Researcher: The target is a SET domain-containing protein from Pogonophryne albipinna, possibly just one domain of it: MMRSTRGLNPCQEAERQIRMGKDKDNLRWEHINTSKGRGVFAKSHIFKGAFILQYRGILRKGYSGTNDYSYHFRHGGSHYCIDASSEDGSMGRLVNDDPKPNGKMKKMKVDGVPQLCIFAVKDIMEGQEITYDYGGVDLPWRSSPGQEMAKGLHLGYEVSVWFSKNYSVTSQLGMT

The starting binder is a nanobody: EVQLVESGGGLVQAGGSLRLSCVASGIIVEDSVLAWYRQPPGNERDWVATIDFDDTDYADSVKGRFTVSRDNAKNTLYLQMNSLEPEDTATYYCWDNLRRIWGQGTLVTVSS

How does it sit on the target?

Modeller: The prediction doesn't settle on a placement, so there are no starting contacts to rely on. All structures and binding effects here are computed, not measured, and may be mistaken. Residues are numbered sequentially along each chain, without an antibody scheme. Each round changes the template, meaning the best design so far.

Researcher: What does Asp57Tyr do in the binder's CDR2?

Modeller: Asp57 has no known partner, and replacing it is computed to be unfavorable. The binder remains unplaced, so contacts can't tell us why.

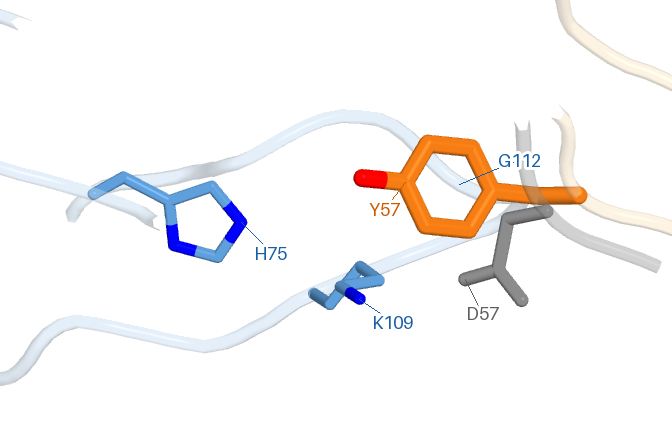
Asp57Tyr with target His75, Lys109 and Gly112, showing the old side chain in gray, the new one in orange and target residues in blue. Only one of the repeated predictions is pictured each time, with dashes for its possible hydrogen bonds; the discussion ignores those that don't recur across predictions.

Researcher: And Arg100Tyr, in CDR3?

Modeller: Arg100 can't be assigned a contact either. Predicted affinity is lower with tyrosine, and the pose is still too uncertain to explain it.

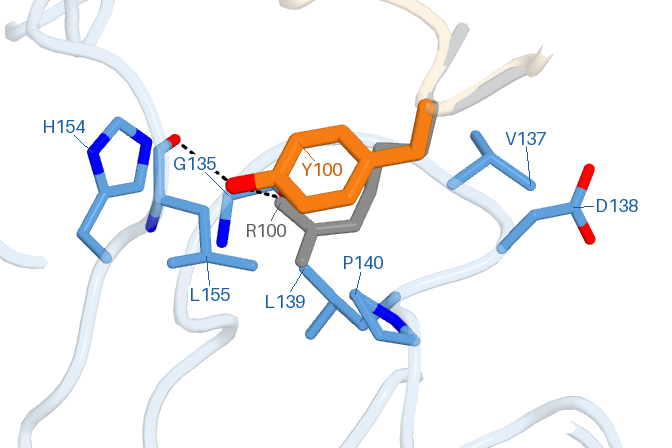
Arg100Tyr, with the old binder laid onto the new pose and target residues including Val137, Asp138 and Leu139.

Researcher: What about Asp54Phe + Arg100Ile, in CDR2 and CDR3?

Modeller: Both swap a charged residue with no established partner for a hydrophobic one. The pair underperforms in silico. No dependable pose emerges, and we can't apportion the loss.

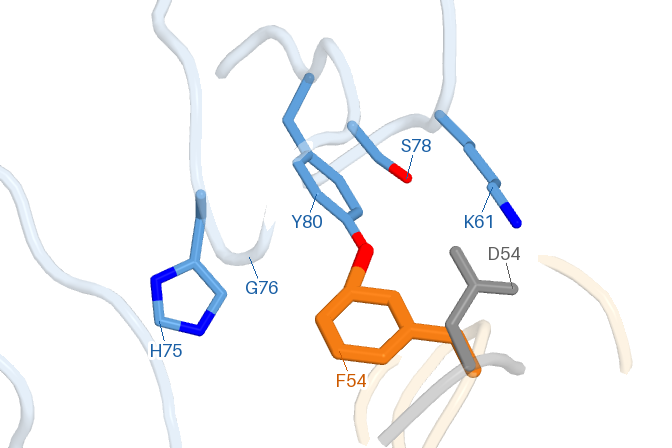
Asp54Phe with target residues including Lys61, His75 and Tyr80.

Researcher: How does Phe53Tyr + Arg100Lys fare, in those same loops?

Modeller: Neither original residue has a defined contact. Together the mutations give a predicted gain and become the template. The binder now has a credible pose, with Tyr53 grazing target Lys61 and Lys100 making no lasting contact. Tyrosine adds a hydroxyl and lysine keeps the positive charge, but this round can't separate their effects.

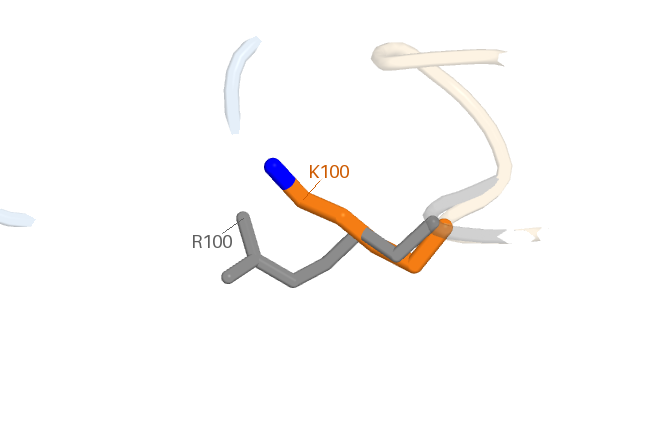
Arg100Lys, with the old binder laid onto the new pose and no target residue near enough to draw.

Researcher: What happens with Ser32Gln in CDR1?

Modeller: Ser32 just brushes target Lys61. With glutamine, the modelled interaction gets much weaker and the placement becomes uncertain again. Perhaps a longer side chain disturbs the loop, though such a faint contact explains little.

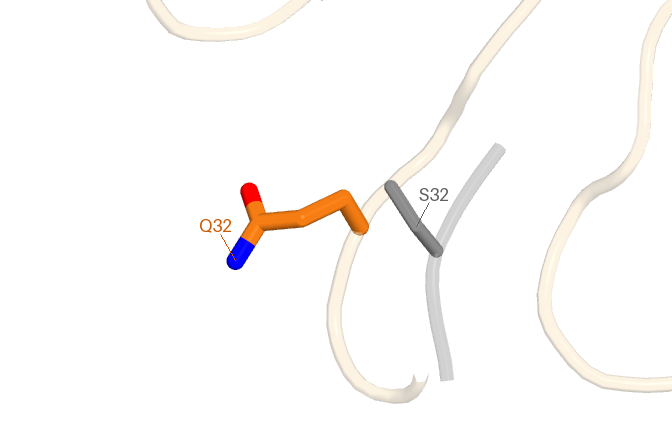
Ser32Gln, with no target residue near enough to draw.

Researcher: And Leu98Phe in CDR3?

Modeller: Leu98 rests against Leu59 and Lys61 on a target strand. Phenylalanine brings a large predicted loss, with no trustworthy pose left. Both residues are hydrophobic, so the likely problem is shape: a broad, rigid ring may not fit where leucine does.

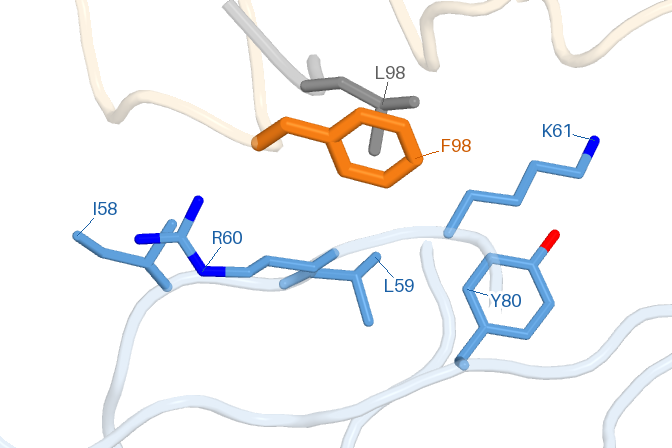
Leu98Phe with target residues including Ile58, Leu59 and Lys61.

Researcher: Next door, what does Asn97Ile do?

Modeller: Asn97 lies against target Val113. Predicted affinity is far lower with isoleucine, and the binder loses its defined position. A hydrophobic residue might seem a natural partner for valine, but branching close to the backbone could crowd this spot.

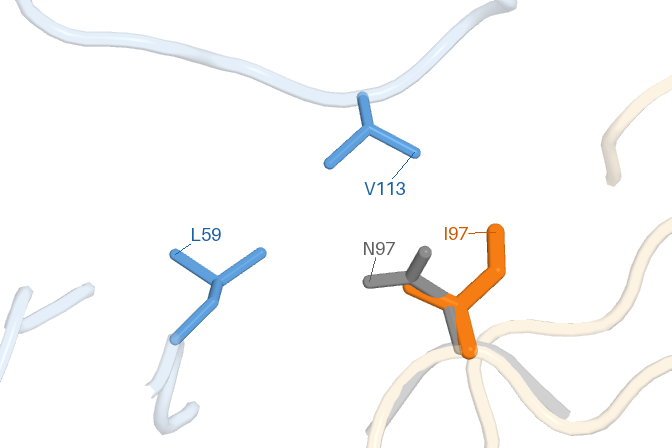
Asn97Ile with target Leu59 and Val113.

Researcher: What about Asp52Glu in CDR2?

Modeller: Asp52 forms a salt bridge with target Lys61 and a hydrogen bond to target Tyr80. The mutation is computed to be strongly unfavorable, and the pose no longer holds. Keeping the charge isn't enough, possibly because the extra carbon pushes the carboxylate somewhere it fits poorly.

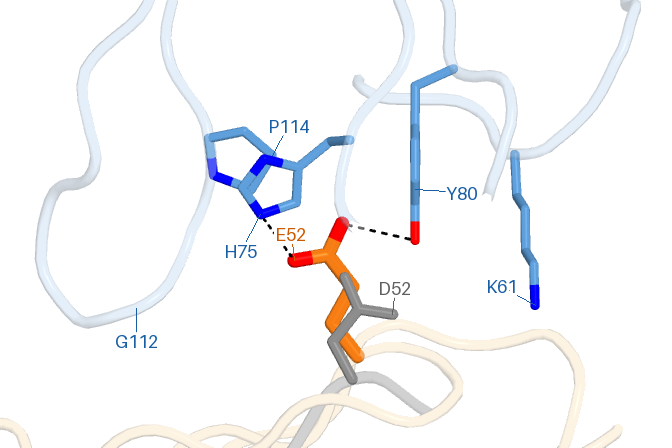
Asp52Glu with target residues including Lys61, Tyr80 and Pro114.

Researcher: How does Asn97Leu compare with the template?

Modeller: It again replaces the asparagine leaning on target Val113, and it underperforms badly in silico. The placement is unresolved. Leucine branches farther out than isoleucine, so branching position alone can't explain both results. Hydrophobic bulk or the loss of a polar group seems more likely.

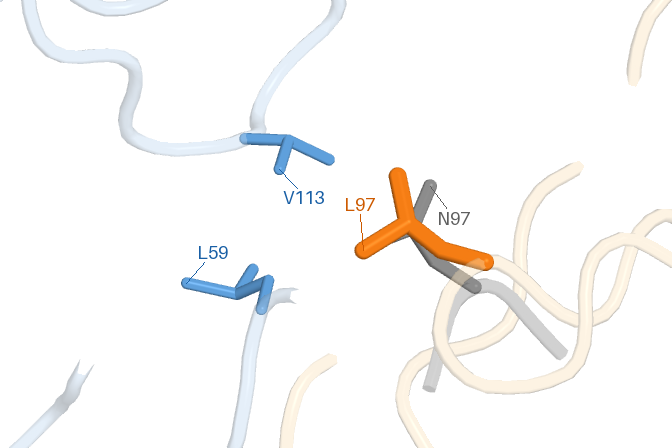
Asn97Leu with target Leu59 and Val113.

Researcher: And Asp52Leu?

Modeller: That gives up the aspartate's salt bridge to target Lys61 and its hydrogen bond to target Tyr80. The modelled interaction gets much stronger, and this becomes the template. Leu52 nestles against target Tyr80 and Pro114, and the pose shifts. In the binder's framework, Tyr37 now contacts and hydrogen-bonds to target Asp111, while Trp47 meets target Gly112. Binder Asp55 loses its salt bridge to target Lys109, and binder Leu98 leaves target Lys61.

My inference is that the tyrosine and proline rings offer a nonpolar surface better suited to leucine. Burying a carboxylate means stripping away its water, a cost that a salt bridge doesn't always repay.

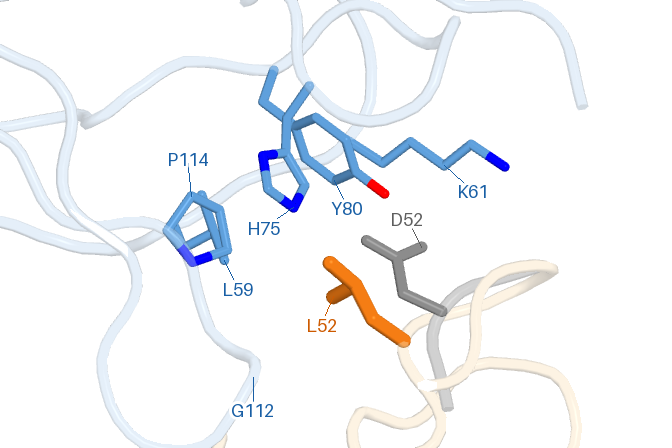
Asp52Leu with target residues including Lys61, Tyr80 and Pro114.

Researcher: What does Asn97Ser do on this template?

Modeller: Asn97 now only skims target Val113. Predicted affinity is essentially unchanged, so the template keeps asparagine. Serine makes the same light contact. That fits a position tolerating small polar residues, although the hydrophobic replacements belong to the earlier pose.

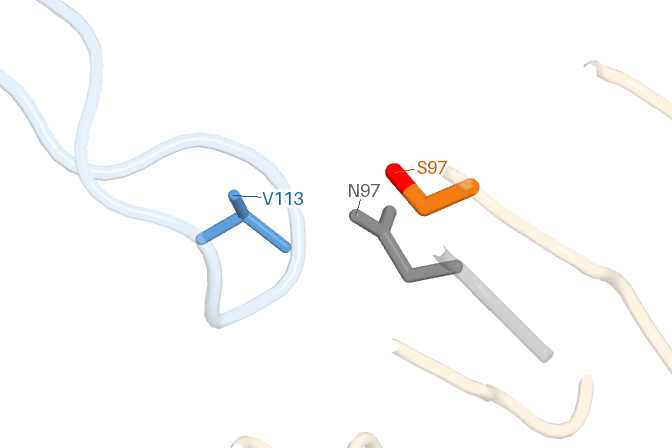
Asn97Ser with target Val113.

Researcher: What about Lys100Arg, restoring the original CDR3 residue?

Modeller: Lys100 has no persistent partner on the target. The arginine version outperforms it in silico and is carried forward. Arg100 hydrogen-bonds to the backbone of Arg19 in a target helix. Elsewhere, binder Tyr53 gains a hydrogen bond to the backbone of target Leu59, and binder Leu98 settles against target Ile58.

Arginine's long reach and broad hydrogen-bond-donating tip probably let it catch a backbone carbonyl that lysine misses. This also hints that Phe53Tyr drove the earlier paired gain, though the pose has changed since then.

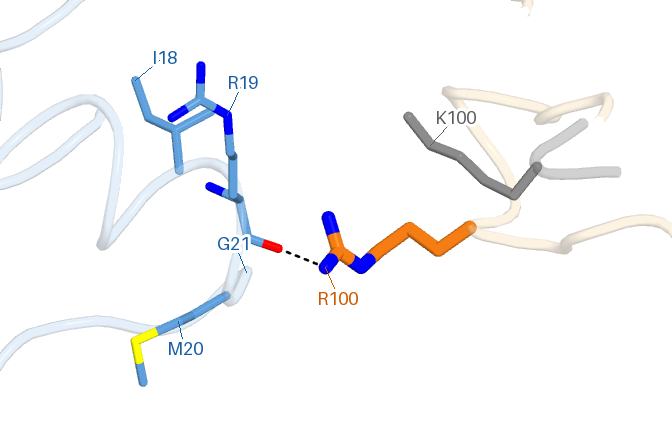
Lys100Arg with target Ile18, Arg19, Met20 and Gly21.

Researcher: And Ile28Thr in CDR1?

Modeller: Ile28 makes no regular contact with the target. The mutation is computed to be about neutral and isn't kept. Threonine doesn't engage the target either, which probably explains why polarity matters little here.

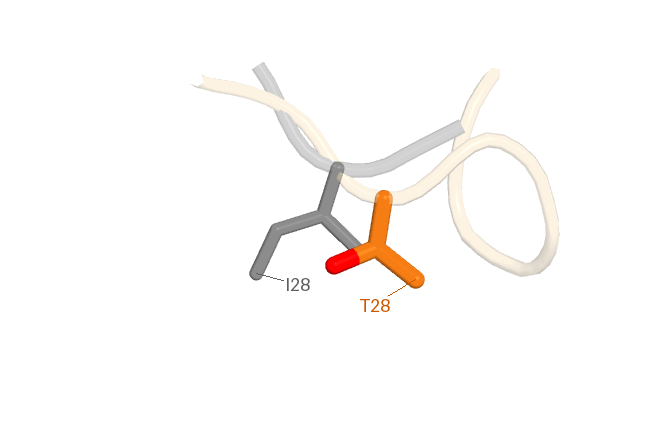
Ile28Thr, with no target residue near enough to draw.

Researcher: How does Asp54Tyr + Arg100Gln fare?

Modeller: In CDR2, Asp54 has a salt bridge to target Lys61, while in CDR3, Arg100 holds the backbone of target Arg19. The result is a predicted loss, so the template stands. Tyr54 only grazes Lys61, Gln100 finds no stable partner, and binder Tyr53 loses its hydrogen bond to the backbone of target Leu59. Tyrosine lacks the charge and glutamine is shorter than arginine, so either could be responsible.

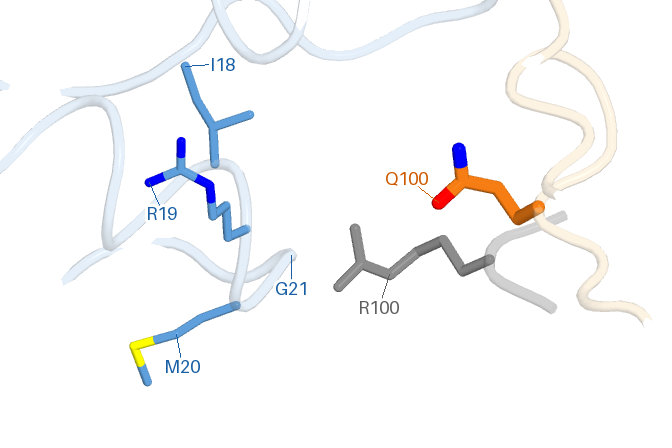
Arg100Gln with target Ile18, Arg19, Met20 and Gly21.

Researcher: What happens with Asp31Leu in CDR1?

Modeller: Asp31 has no consistent target contact. The modelled interaction stays about the same, and aspartate remains. Leu31 finds no partner either, suggesting that added hydrophobicity is of little use without a surface to cover.

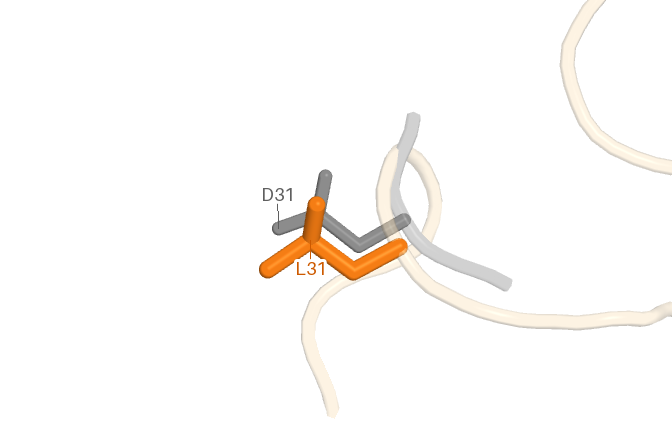
Asp31Leu, with no target residue near enough to draw.

Researcher: And Thr50Gln + Leu52Asn, both in CDR2?

Modeller: Thr50 hydrogen-bonds to the backbone of target Asp111 and sits against target Gly112, while Leu52 covers target Tyr80 and Pro114. Predicted affinity is much lower for the pair, and the pose becomes unreliable. Glutamine may be too long to sit beside that target loop, and asparagine puts a polar group back against the rings. Neither can be singled out.

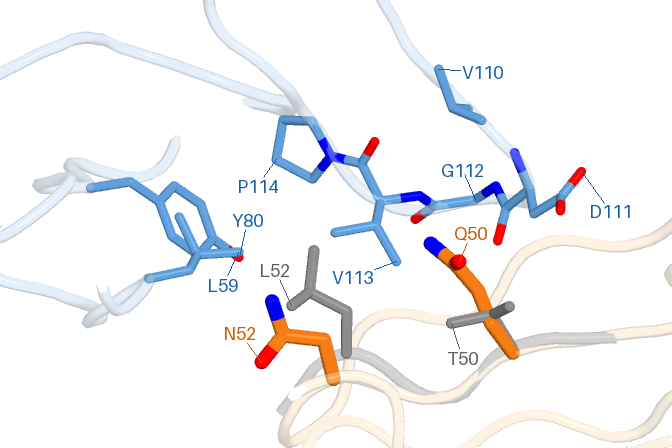
Thr50Gln + Leu52Asn, with the variant laid onto the earlier design's pose and target residues including Tyr80, Asp111, Gly112 and Pro114.

Researcher: Which design comes out best overall?

Modeller: The template from the Lys100Arg round: EVQLVESGGGLVQAGGSLRLSCVASGIIVEDSVLAWYRQPPGNERDWVATILYDDTDYADSVKGRFTVSRDNAKNTLYLQMNSLEPEDTATYYCWDNLRRIWGQGTLVTVSS

With arginine restored, it differs from the start only by Asp52Leu + Phe53Tyr. Its predicted affinity is far higher than the starting design's, and confidence in the modelled interface is moderate.

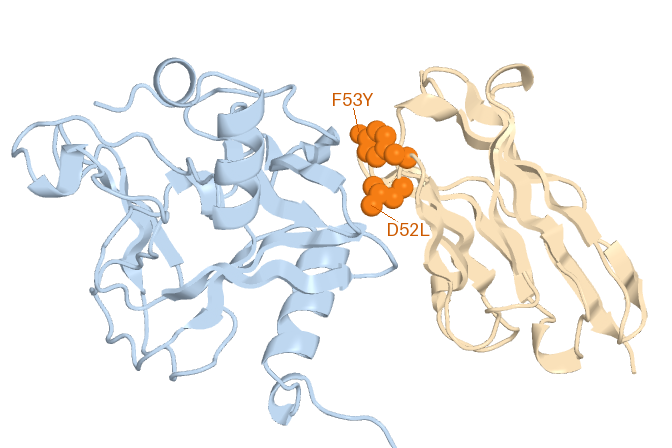
The whole final complex, with the target in pale blue, the binder in pale orange and side chains that differ from the start as orange spheres.

Researcher: So what does this target want from a binder?

Modeller: The predictions favor an interface built around CDR2. Binder position 52 suits a nonpolar leucine against target Tyr80 and Pro114. Beside it, Tyr53 lies against target Lys61 and Tyr80 and hydrogen-bonds to the backbone of target Leu59. Acidic residues complement the nearby lysines, with binder Asp54 pairing with target Lys61 and binder Asp57 with target Lys109. The binder's compact Thr50 and aromatic Tyr37 and Trp47 hold the target's Asp111 and Gly112 loop through hydrogen bonds and close packing. Several of these roles rest on modelled contacts rather than isolated mutations.

In CDR3, the predictions favor a small polar residue at 97 near target Val113, leucine at 98 against target Ile58, and arginine at 100 reaching the backbone of target Arg19.

They argue against an acid at binder position 52 and, in the earlier pose at least, against glutamine at 32, bulky hydrophobic residues at 97 and phenylalanine at 98. Binder positions 28 and 31 appear to offer little. The favored binder covers the target's tyrosine and proline with a well-fitting nonpolar side chain and keeps its charged groups where they can reach a partner.